Target, the phosphocarrier protein NPr from Brenneria roseae: MLKEKITVRNKNGLHARPATILAKLSRRYQSKIELVYKDKIIKVKGIVGILSAGISGGSTLEVVCDGDDEQDAMCEIKALFASGFGEE

Starting binder, an 81-residue minibinder: SSSRENIKELIEILLDMLGEADPAQAEFVKYYKKQLKNGVDLEEILELVEERAEKIDDPDKKEIIEDIKKLIKLLKKKLSQ

Here is the predicted structure of the unmutated complex.
Amino acid sequence: MLKEKITVRNKNGLHARPATILAKLSRRYQSKIELVYKDKIIKVKGIVGILSAGISGGSTLEVVCDGDDEQDAMCEIKALFASGFGEE
Amino acid sequence: SSSRENIKELIEILLDMLGEADPAQAEFVKYYKKQLKNGVDLEEILELVEERAEKIDDPDKKEIIEDIKKLIKLLKKKLSQ
């Protein structure tokens, strides 16, 4: 199990496009991927859960990856957040 | 930037998800992505996508189909407010 704190850099937060990217990533990995935001656990598999959480730009959250490929999953997630999902 | 523009973005993503779940829908997806720019009835697109998603019977696509259905429900709720 890996846990890392991450800052949401893109100003619009985890809206439709980043949520879709995260959900697609989750389907490619065996590991269970969750976000912890304001003490709520959000399962990344479904786009609706991410959208309903209302995660704004500039927020801090925790990424949790747990499974055989958890290191690879965490590495790709960190790269997505670091790039702001390709958004300003 | 407006809530309606956000809804249109979600519908475009929904159409792309349908094409991913069922590549035979490529022409439908292409057509309705164009219609989003032309002021088509957004609720009509949602009903059409829902109908097509319900007909997909590929067990390998179960997760994306469930996500499509959930997104449709969210969008219908947003449009009915």

The site on NPr includes the helical residues Ala16, Arg17, Thr20, Lys24, Arg27, Val48 and Leu51, strand residue Lys43, and a loop from Lys45 to Ile47. Initially, the binder's helix 1 rests Glu9, Leu10 and Ile13 against target Ala16. From its helix 4, Glu63 pairs with target Lys45, while Asp67 pairs with Arg27 and lies against the loop.

All structures and binding outcomes here are predictions, with no experimental measurements behind them. Mutations are always in the binder, and each design is compared with the parent sequence, meaning the best so far.

Q: Binder Leu10 contacts target Ala16, Glu20 grazes Lys24, and Leu74 grazes Leu51. What do p.Leu10Val, p.Glu20Gln and p.Leu74Glu do together?

A: Computed binding goes down, and the binder cannot be placed reliably. Shortening a nonpolar contact, removing an acid near lysine and putting a charge beside leucine could each contribute.

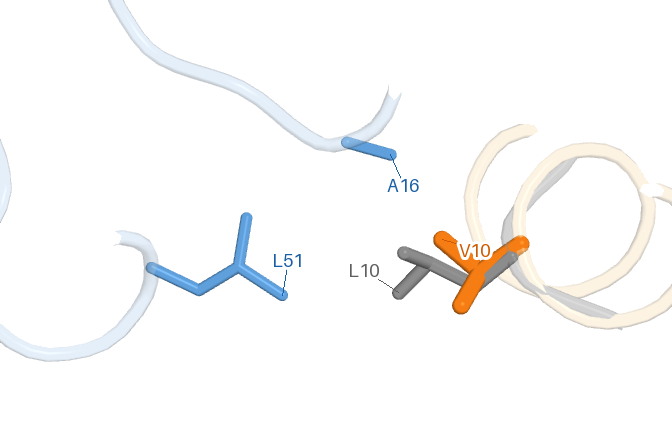
Close-up of p.Leu10Val with target Ala16 and Leu51, showing the old side chain in gray, the new in orange and target residues in blue. In every panel, a dashed line is a polar contact in that particular model; the discussion ignores those that don't recur across predictions.

Q: What about p.Glu20Arg alone, at the helix 1 position that brushes target Lys24?

A: This design is a poorer predicted binder, with no dependable pose. The mutation reverses a charge near target Lys24 and Arg27, so repulsion is a likely cause.

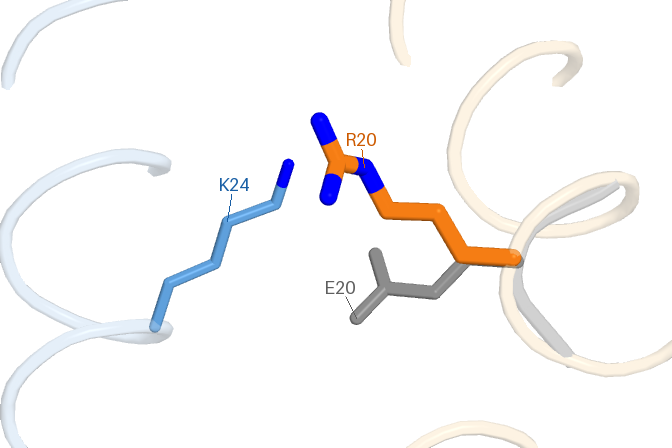
Position 20 with p.Glu20Arg, near target Lys24.

Q: Binder Ile13 lies against target Ala16 and Thr20, Gln35 in helix 2 has no lasting contact, and Leu74 only skims Leu51. How do p.Ile13Ala, p.Gln35Lys and p.Leu74Phe fare?

A: They bring a large predicted gain, and this design becomes the parent sequence. Ala13 keeps the Thr20 contact, Phe74 covers Val48 and Leu51, and Lys35 stays off the interface. Binder Asn6 now reaches Ala16, Glu9 reaches Arg17 and Leu10 reaches Leu51, although Asp67 loses a hydrogen bond to the Ile47 backbone. Alanine may let helix 1 settle closer while the ring covers more nonpolar surface, but their effects cannot be separated.

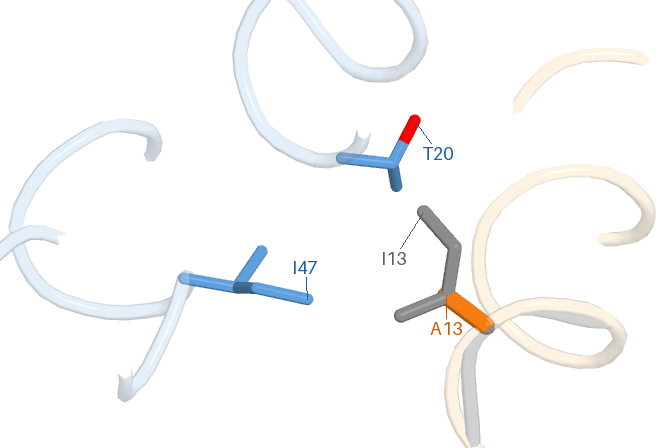
The p.Ile13Ala mutation with target Thr20 and Ile47.

Q: Binder Glu9 now touches target Ala16 and Arg17 and hydrogen-bonds to Thr20, while Leu71 in helix 4 meets Val48. What follows from p.Glu9Asn with p.Leu71Ile?

A: Predicted binding is greatly reduced, and the docking becomes uncertain. Asparagine may be too short to keep glutamate's contacts, and isoleucine, which branches nearer the backbone, may fit Val48 differently.

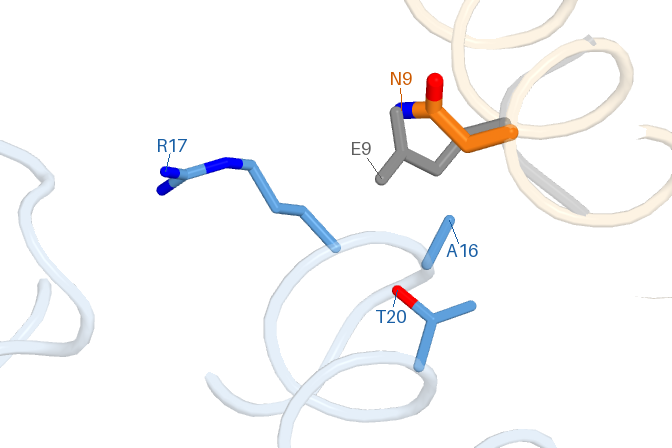
The p.Glu9Asn mutation with target Ala16, Arg17 and Thr20.

Q: Suppose the same Glu9, against target Ala16, Arg17 and Thr20, undergoes p.Glu9Lys instead. What happens?

A: The mutation is computed to be unfavorable. The binder adopts another pose, in which Lys9 makes no persistent target contact. A positive charge is probably unwelcome beside Arg17.

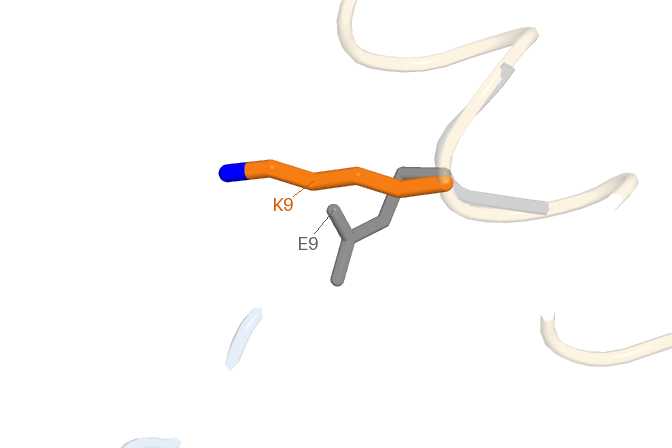
Binder position 9 with p.Glu9Lys, with no target residue close enough to draw.

Q: Next, p.Glu9Ile replaces that glutamate and its hydrogen bond to target Thr20, and p.Glu44Lys alters a helix 3 residue away from the interface. Which way does the prediction move?

A: Computed binding goes up, and both mutations enter the parent sequence. Ile9 still contacts Ala16 and Arg17 without the hydrogen bond, and Lys44 does not engage the target. Nonpolar contact with alanine and the arginine stem plausibly suits position 9, though Lys44 could contribute indirectly.

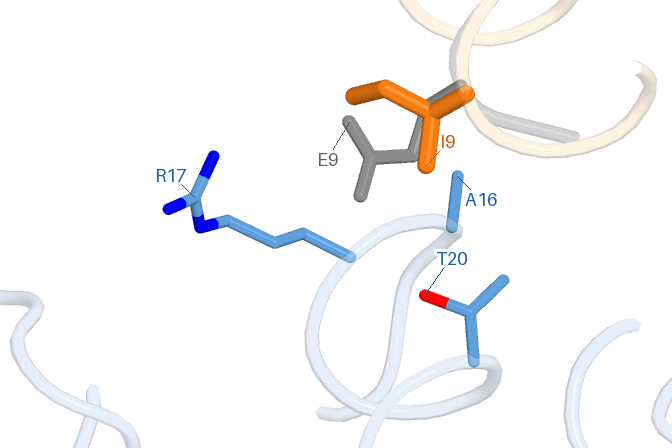
The p.Glu9Ile mutation beside target Ala16, Arg17 and Thr20.

Q: Binder Leu10 spans target Ala16 and Leu51, Glu20 now forms a salt bridge with Arg27, and Phe74 covers Val48 and Leu51. What is the effect of p.Leu10Val, p.Glu20Trp and p.Phe74His?

A: The result is a large predicted loss, with no trustworthy pose. Valine has less reach, tryptophan cannot form the salt bridge, and histidine is more polar than phenylalanine. Any of these could be responsible.

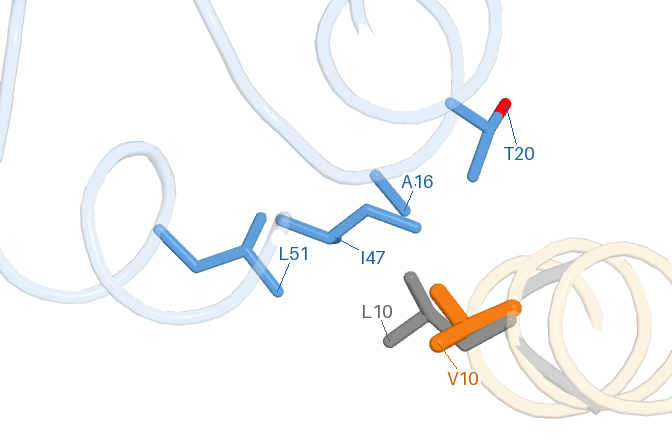
The p.Leu10Val mutation among target Ala16, Thr20, Ile47 and Leu51.

Q: Binder Asn6, early in helix 1, touches target Ala16. What does p.Asn6Glu do?

A: Predicted binding is essentially unchanged, so the parent sequence stands. Glu6 keeps the contact and adds a hydrogen bond to target His15. At an exposed edge, such a bond may be worth little more than the bonds to water it replaces.

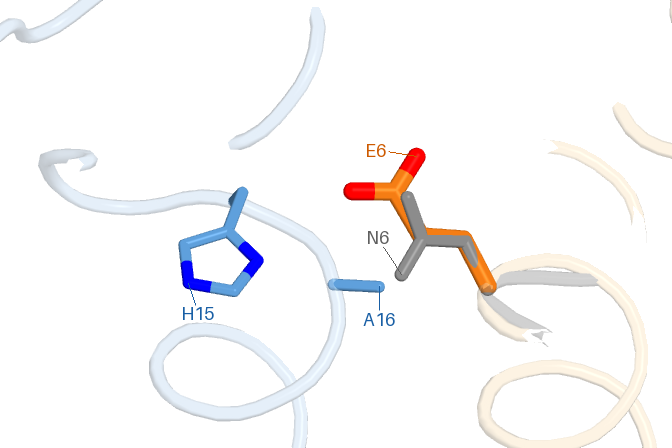
The p.Asn6Glu mutation with target His15 and Ala16.

Q: Binder Ala13 sits against target Thr20, Asp16 has no regular partner, and Phe74 lies on Val48 and Leu51. How do p.Ala13Val, p.Asp16Phe and p.Phe74Ala turn out?

A: This is a much poorer predicted binder, and its placement is unreliable. Added bulk on helix 1 may crowd the target, while alanine at 74 gives up the ring's nonpolar surface. The design does not reveal which matters more.

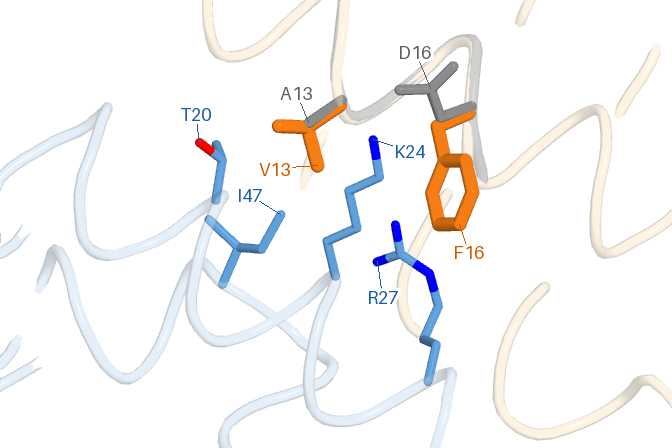
The p.Ala13Val and p.Asp16Phe mutations with target Thr20, Lys24, Arg27 and Ile47.

Q: Returning to binder Asn6 and its contact with target Ala16, what comes of p.Asn6Arg?

A: Computed binding goes down sharply, and no convincing pose emerges. Since asparagine and glutamate both fit, arginine's greater size or its positive charge, near target His15 and Arg17, is the likely trouble.

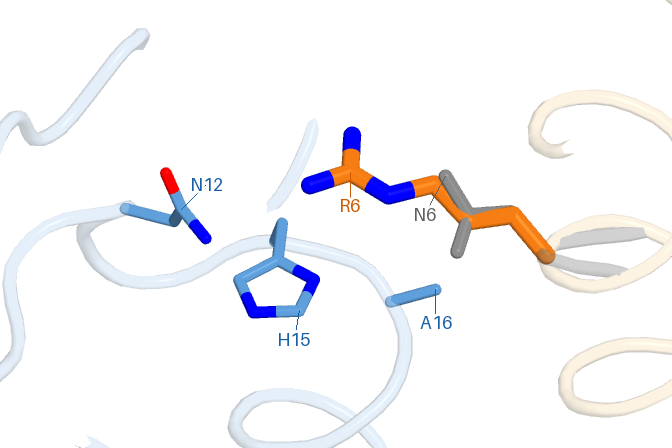
The p.Asn6Arg mutation with target Asn12, His15 and Ala16.

Q: In helix 4, binder Leu71 contacts target Val48, and Phe74 contacts Val48 and Leu51. What do p.Leu71Met and p.Phe74Pro produce?

A: Predicted binding is reduced. Met71 still meets Val48, but Pro74 loses hold of the target. Binder Glu63 and Asp67 lose the salt bridges they make with target Lys43 in the parent sequence, and Glu20 no longer packs against Arg27. Proline may distort the helix as well as remove the ring, which could explain these distant losses.

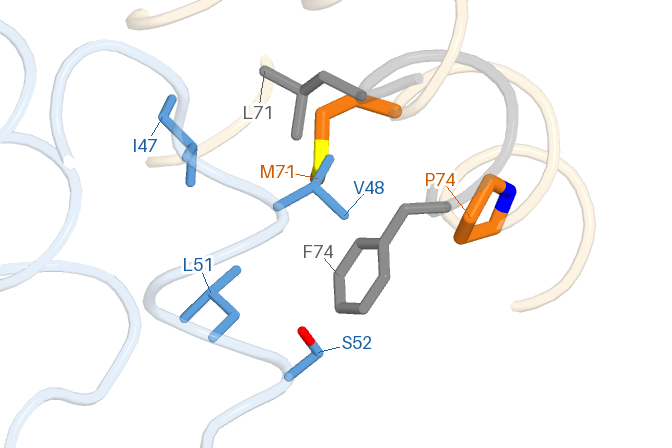
The p.Leu71Met and p.Phe74Pro mutations with target Ile47, Val48, Leu51 and Ser52.

Q: Binder Leu42 lies in helix 3, without a stable target contact. How does p.Leu42Gln compare?

A: The mutation is computed to be about neutral and is not kept. Gln42 also stays clear of the target, so the interface probably has little to gain or lose.

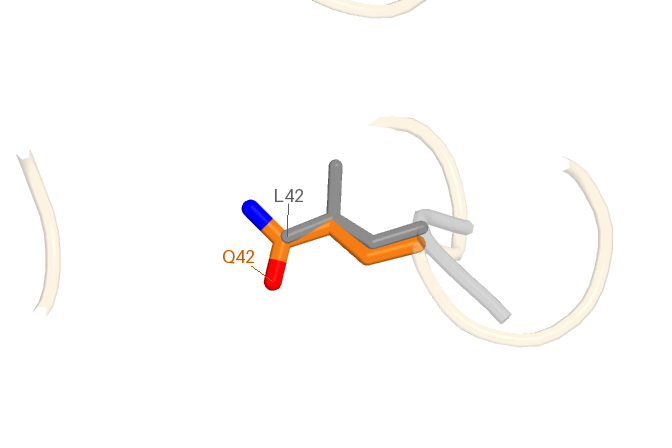
Binder position 42 with p.Leu42Gln, with no target residue in drawing range.

Q: Binder Ile9 touches target Ala16 and Arg17, Asp16 lacks a consistent contact, and Ile64 in helix 4 grazes Arg27. What happens with p.Ile9Phe, p.Asp16Asn and p.Ile64Val?

A: The combination is computed to be strongly unfavorable. Phe9 keeps Arg17 but loses Ala16, Asn16 remains unpartnered, Val64 still grazes Arg27, and binder Met17 gains contact with Arg27. The ring may fit poorly, or the lost acid may matter near target Lys24, but these modest contact changes do not explain so large a drop.

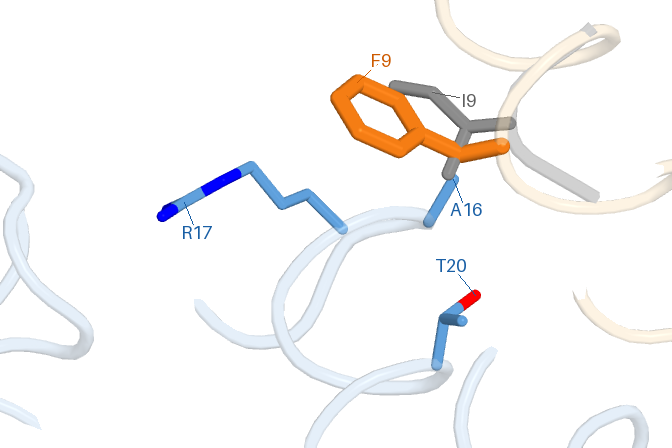
The p.Ile9Phe mutation with target Ala16, Arg17 and Thr20.

Q: Binder Leu71 rests on target Val48. What is the outcome of p.Leu71Phe alone?

A: Predicted binding is improved, and Phe71 joins the parent sequence. The ring contacts Ile47 as well as Val48, while binder Met17 takes over from Glu20 in packing against Arg27. This mutation earns the credit by itself, probably because it covers more of the nonpolar patch.

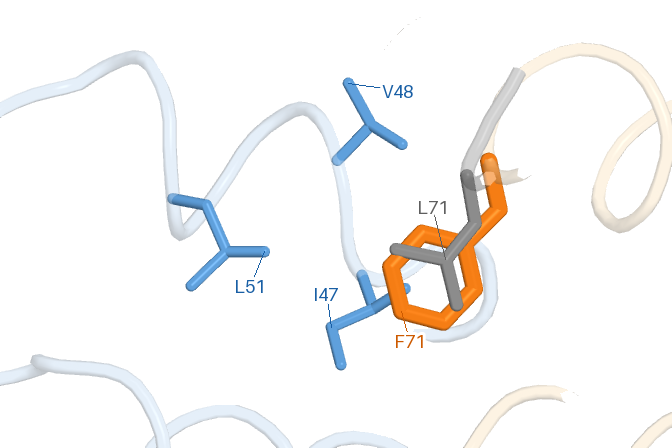
The p.Leu71Phe mutation with target Ile47, Val48 and Leu51.

Q: Binder Met17 lies along target Arg27, Glu63 forms a salt bridge with Lys43, and Ile64 brushes Arg27. What do p.Met17Tyr, p.Glu63Thr and p.Ile64Trp do?

A: They give a large predicted loss and leave the pose unresolved. Bulky rings may crowd the space around Arg27, and threonine cannot keep the salt bridge.

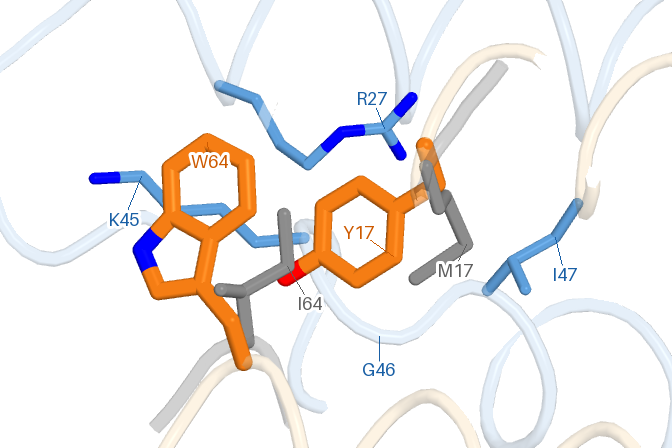
The p.Met17Tyr and p.Ile64Trp mutations with target Arg27, Lys45, Gly46 and Ile47.

Q: Now p.Glu63Thr, at the partner of target Lys43, comes with p.Lys70Met, at a helix 4 residue that skims Val48. What results?

A: Predicted binding is roughly unchanged, and neither mutation is kept. Thr63 only brushes Lys43, and Met70 makes just a glancing contact with Val48. Unless methionine compensates, this salt bridge seems dispensable, which points to the rings as the likelier problem in the previous design.

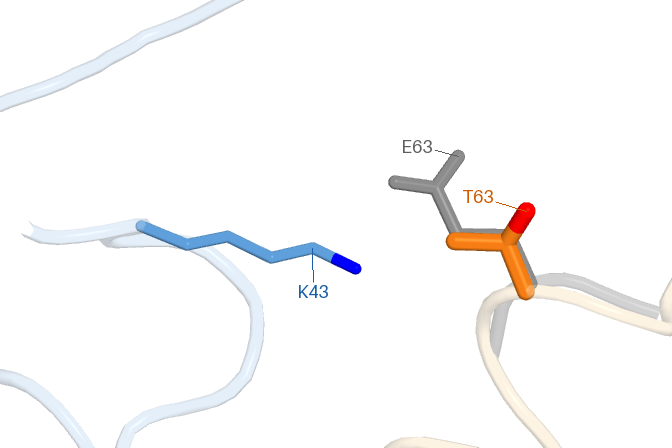
The p.Glu63Thr mutation beside target Lys43.

The best design overall carries p.Glu9Ile, p.Ile13Ala, p.Gln35Lys, p.Glu44Lys, p.Leu71Phe and p.Leu74Phe. It is a far better predicted binder than the starting design, with a confidently modelled interface.

Final binder: SSSRENIKILIEALLDMLGEADPAQAEFVKYYKKKLKNGVDLEKILELVEERAEKIDDPDKKEIIEDIKKFIKFLKKKLSQ

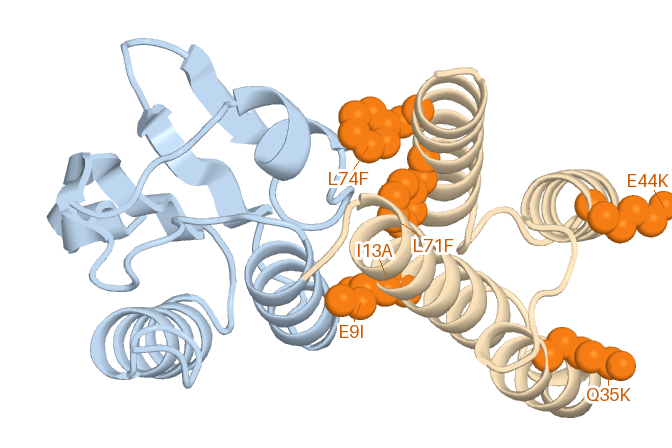
The whole final complex, with the target pale blue, the binder pale orange and side chains that differ from the start as orange spheres.

For this target, the predictions favor nonpolar contacts from binder helices 1 and 4, bordered by acids. On helix 4, phenylalanines at 71 and 74 cover target Ile47, Val48 and Leu51, with the evidence clearest for 71. On helix 1, the favored pattern is aliphatic Ile9 and Leu10 against target Ala16, a small Ala13 against Thr20, and flexible Met17 along Arg27. Position 6 accepts asparagine or glutamate.

In the final model, binder Asp16 pairs with target Lys24, Glu20 with Arg27, and both Glu63 and Asp67 with Lys43, although Glu63 appears replaceable. The predictions argue most directly against positive charges at binder positions 6, 9 and 20. With less certainty, because the mutations came in groups, they also disfavor shortening Leu10, enlarging Ala13, placing aromatic rings at 9, 16, 17, 20 or 64, and putting a small or polar residue or proline at 74.